The binder covered a patch of strands and loops, together with one face of an adjoining helix, on the bacterial enzyme 2,3,4,5-tetrahydropyridine-2,6-dicarboxylate N-acetyltransferase. All structures and binding outcomes here were predicted by computation, and none came from an assay.

Target sequence: MPIYQLDGVSPDIAEDSWVAPDANVIGNVRIEEGASVWFGCTIRGDNETIVIGKGSNVQENTVMHTDPGCPLTIGEGCTIGHKAMLHGCTIGENSLIGMGATVLNGAKIGKNCLIGAGALVTEGKVIPDGSLVMGAPGKVVRTLDEAAINGLRGSALHYQQNMRRFRAGLVAL

Starting minibinder, 80 residues: SDVDDDDLPPEEQRELYHEQIAMVALEFLDAMGRDAFYAYLRANGYQPTRDREDMLRAFIQLMGFTPEEVEGALAAYRRR

Each mutant was made from the best design so far, called the baseline, and compared with it. Replacements were always in the binder.

## Leu62 to Tyr

With Leu62 to Tyr, predicted binding went down. The leucine, in helix 3, had only grazed target Asp145. The mutant could not be placed reliably on the target, so crowding by the larger ring remained only a possible explanation.

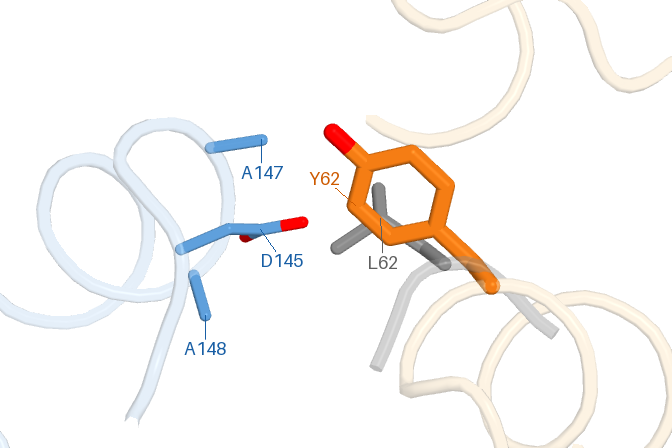
Leu62 to Tyr near target Asp145, Ala147 and Ala148, with the old side chain gray, the new one orange and target residues blue. These views use one predicted model apiece and draw its polar contacts as dashes; the text counts only contacts that most of the models share.

## Glu27 to Arg

Glu27 to Arg seemed to hurt modelled binding. From helix 1, the glutamate had rested against target Leu96, Gly98 and Met99 and hydrogen-bonded to the Met99 backbone. No dependable pose emerged with arginine, whose longer, positive side chain probably could not stand in for a hydrogen-bond acceptor.

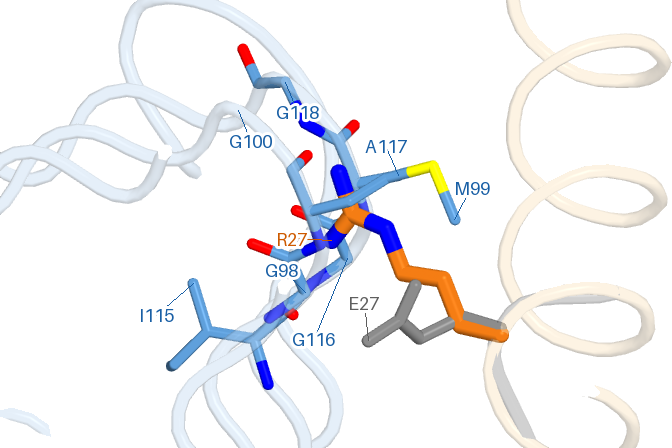
Glu27 to Arg, overlaid on the baseline pose, near target Gly98, Met99 and Ala117.

## Val24 to Trp

Upon replacement of Val24 with Trp, the complex was predicted to form less readily. This helix 1 valine had nestled against target Leu114, Leu132 and Met134. The mutant's position was uncertain, but tryptophan was plausibly too bulky for that hydrophobic patch.

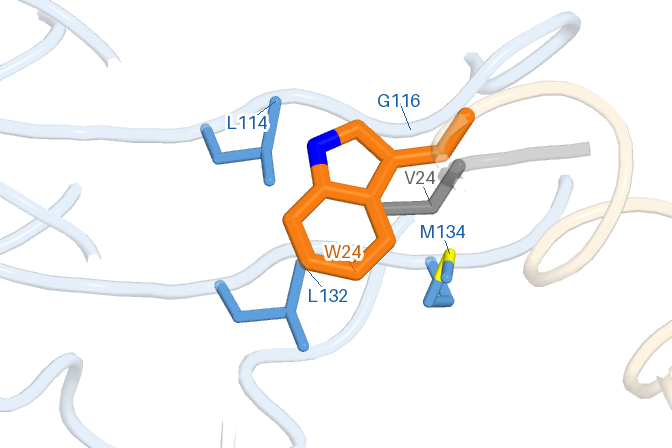
Val24 to Trp beside target Leu114, Leu132 and Met134.

## Gln20 to Thr and Met32 to Gln

With Gln20 to Thr and Met32 to Gln, expected affinity sank below the baseline. Both helix 1 residues had made light contact, Gln20 with target Met134 and Gly135, and Met32 with target Gly151 and His158. The mutant had no trustworthy pose. Threonine suits helices less well and glutamine is more polar than methionine, but neither replacement could be singled out.

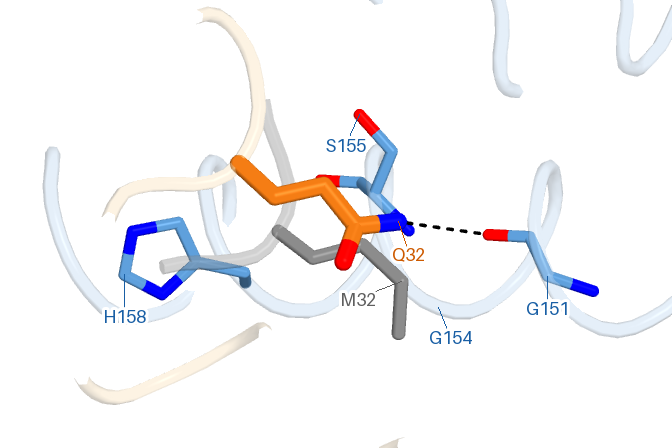
Met32 to Gln near target Gly151, Gly154, Ser155 and His158.

## Met23 to Leu

For Met23 to Leu, the computed verdict was neutral. The helix 1 methionine had lain against target Ala117, which leucine only brushed. Close packing there apparently mattered little, and the baseline kept methionine.

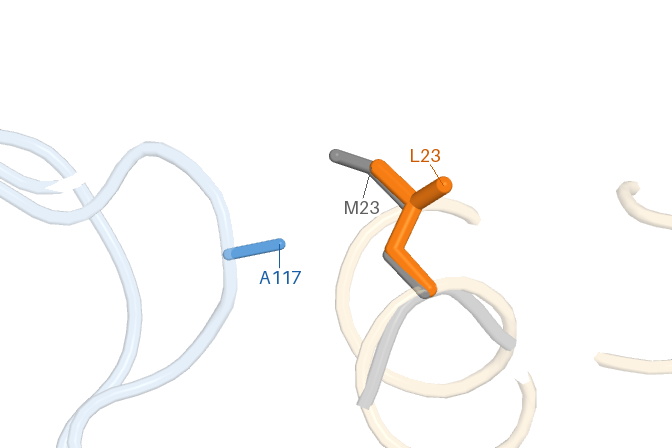
Met23 to Leu beside target Ala117.

## Gln20 to Gly

The Gln20 to Gly mutant, modelled with the target, seemed no different as a binder and was not kept. Glancing contact with target Met134 remained, while that with Gly135 disappeared. The glutamine side chain thus appeared dispensable, although this did not show whether threonine had been harmless.

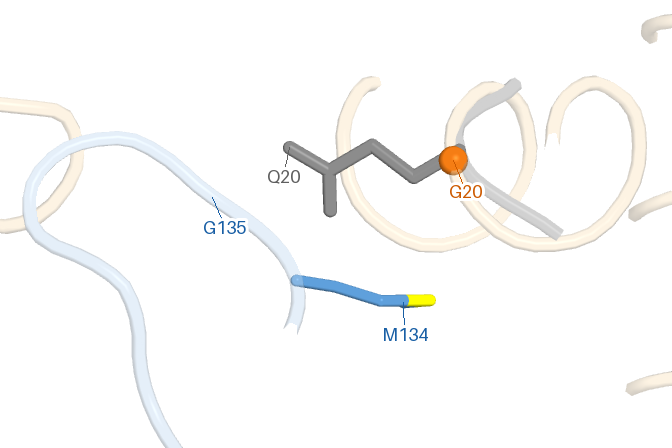
Gln20 to Gly near target Met134 and Gly135.

## Leu62 to Val

With Leu62 to Val, predicted binding stayed put, and leucine was retained. Both side chains just reached target Asp145. Set beside the tyrosine mutant, this suggested that the position tolerated a smaller aliphatic group better than a large aromatic one.

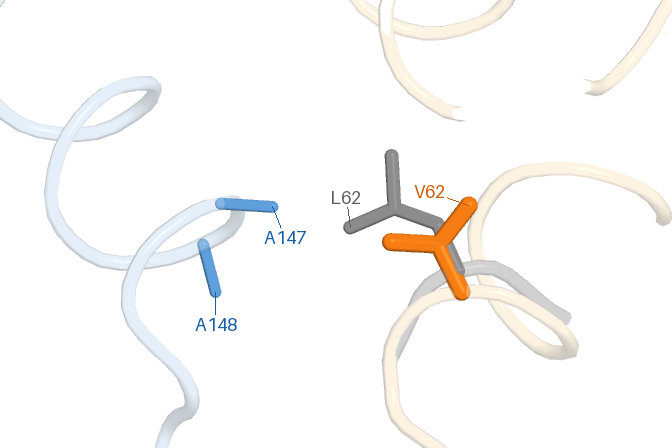
Leu62 to Val near target Ala147 and Ala148.

## Phe28 to Asp

Phe28 to Asp appeared to weaken computed binding. The ring had reached from helix 1 to cover target Leu114, Gly151 and Leu152. The mutant's placement was unresolved, but aspartate probably gave up that nonpolar contact and brought a charge that would be costly to bury.

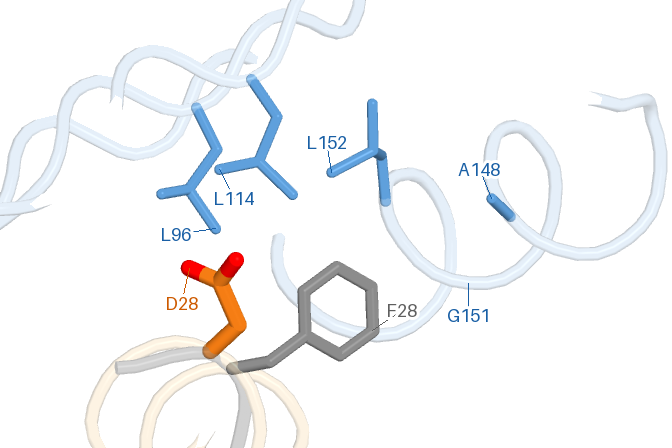
Phe28 to Asp, overlaid on the baseline pose, near target Leu114, Gly151 and Leu152.

## Glu27 to Asp

Upon replacement of Glu27 with Asp, the complex was predicted to form more readily, and this mutant became the baseline. Aspartate stayed against target Gly98 and Met99, exchanged contact with Leu96 for Ala117, and moved its hydrogen bond from the backbone of Met99 to that of Ala117. The shorter acid may have fitted these loops better. Elsewhere, the backbone of binder Gly64 lost its hydrogen bond to target Arg142.

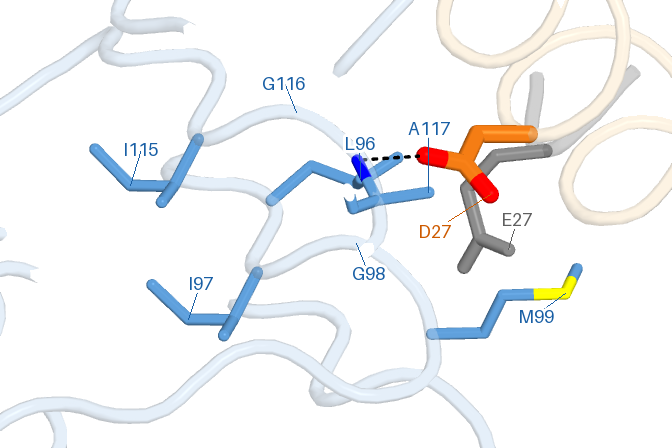
Glu27 to Asp among target Leu96, Gly98, Met99 and Ala117.

## Asp6 to Tyr

The expected affinity of the Asp6 to Tyr mutant fell far below the baseline. Asp6, in the binder's opening loop, had formed a salt bridge with target Lys139. No reliable pose was found with tyrosine. Losing the charge pair was a likely cause, perhaps compounded by the ring's bulk.

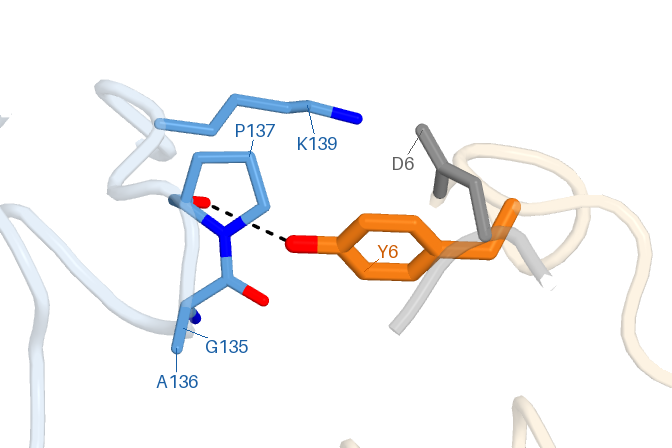
Asp6 to Tyr near target Ala136, Pro137 and Lys139.

## Asp6 to Ala and Glu69 to Asp

For Asp6 to Ala with Glu69 to Asp, the computed verdict was a loss. Asp6 had paired with target Lys139, and Glu69, in helix 4, with target Arg142. Neither new residue held a lasting contact: alanine has no charge, and aspartate was presumably too short. The cost could not be divided between the two broken salt bridges.

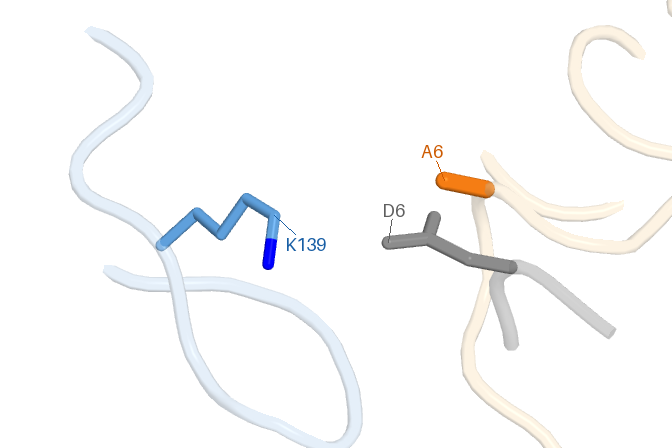
Asp6 to Ala beside target Lys139.

## Met63 to Leu

The Met63 to Leu mutant, modelled with the target, seemed a far stronger binder and became the baseline. The helix 3 methionine had pressed against target Leu144, whereas leucine lightly touched Leu132, Arg142, Leu144 and Ala148. Binder Met32 gained contact with target Gly151, while binder Asp27 lost its packing and hydrogen bond with target Ala117. Branched leucine may have seated the helices better, but the contacts did not clearly explain so large a gain.

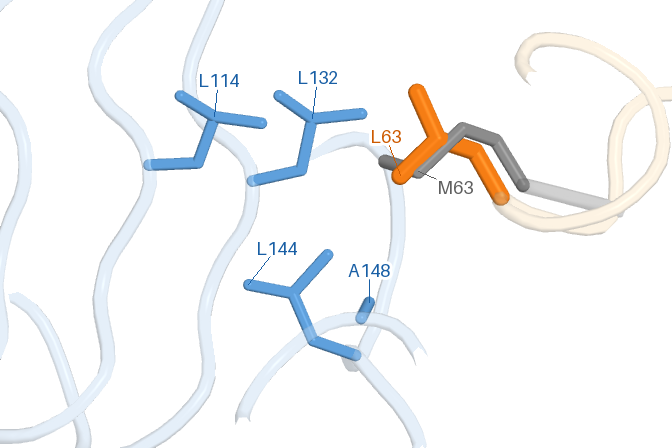
Met63 to Leu among target Leu114, Leu132, Leu144 and Ala148.

## Leu62 to Gln and Leu63 to Met

With Leu62 to Gln and Leu63 to Met, predicted binding dropped sharply. In this baseline Leu62 sat against target Ala147 and Ala148, whereas glutamine only skimmed them and Asp145. Met63 returned to target Leu144. Among other shifts, binder Asp27 regained target Ala117, and binder Phe28 and Met32 lost target Leu96 and Gly151, respectively. Undoing the preceding replacement probably explained much of the drop, leaving glutamine's share unknown.

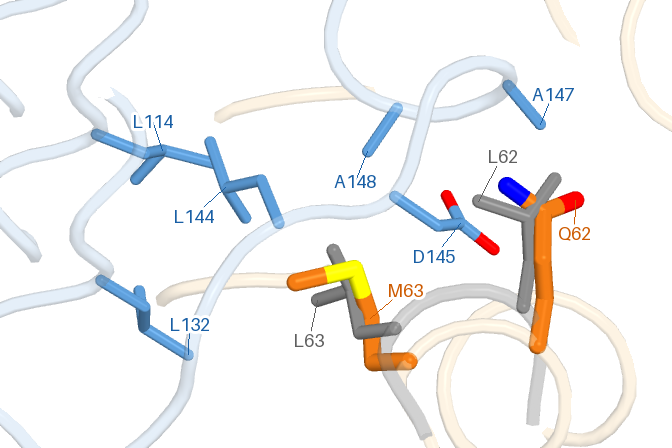
Leu62 to Gln and Leu63 to Met near target Leu144, Asp145, Ala147 and Ala148.

## Asp2 to Tyr and Phe28 to Met

Asp2 to Tyr with Phe28 to Met seemed to help modelled binding, and both were carried forward. Asp2, in the opening loop, had lacked a stable contact, whereas tyrosine lay against target Leu120, Ala136 and Pro137. Met28 kept the ring's contacts with target Gly151 and Leu152 but not Leu96 or Leu114, and binder Met32 gained target Ser155. The tyrosine may have buried useful extra surface, but neither replacement was tested alone.

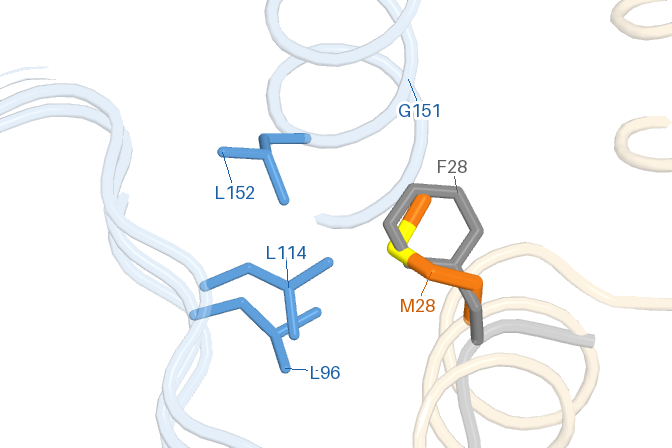
Phe28 to Met near target Leu96, Leu114, Gly151 and Leu152.

## Asp5 to Glu

Upon replacement of Asp5 with Glu, the complex was predicted to form about as readily, and aspartate was retained. Both loop residues rested on target Ala136 and hydrogen-bonded to its backbone, partly through their own backbone, which may explain the tolerance. Glutamate also reached target Gly135, while binder Tyr2 lost contact with target Ala136.

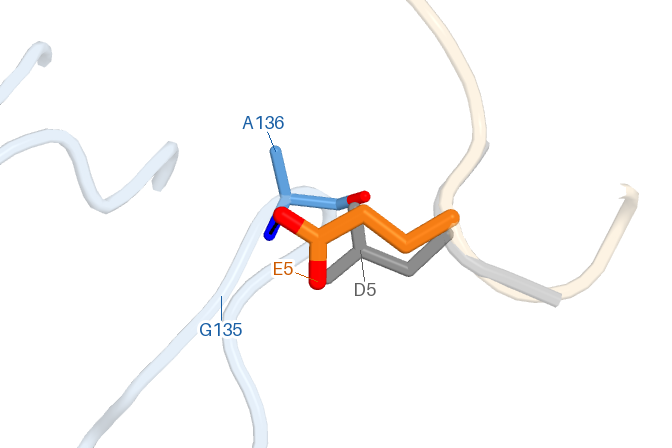
Asp5 to Glu beside target Gly135 and Ala136.

## The resulting design

The best design carried Asp2 to Tyr, Glu27 to Asp, Phe28 to Met and Met63 to Leu, and was predicted to bind far better than the start, with a confidently modelled interface.

Final sequence: SYVDDDDLPPEEQRELYHEQIAMVALDMLDAMGRDAFYAYLRANGYQPTRDREDMLRAFIQLLGFTPEEVEGALAAYRRR

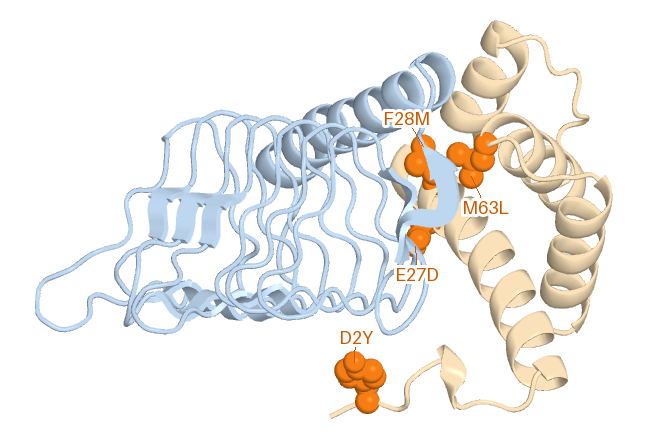
The final complex, with the target pale blue, the binder pale orange and side chains that differ from the start as orange spheres.

The predictions favored a nonpolar center of moderately sized side chains. Binder Val24 met target Leu114, Leu132 and Met134, and leucine was strongly preferred to methionine at binder position 63. Position 62 suited an aliphatic residue, and position 28 a hydrophobic one facing target Gly151 and Leu152. A tyrosine at binder position 2, favored together with Met28, extended the interface to target Leu120.

Around that center, the predictions favored acids of suitable reach: a short Asp27 by the backbone of target Met99, Asp6 opposite target Lys139, and probably Glu69 opposite target Arg142. Binder positions 5, 20 and 23 tolerated the single replacements tried. The changes to avoid were large aromatics at 6, 24 or 62, arginine at 27, aspartate at 28, and the loss of both salt bridges.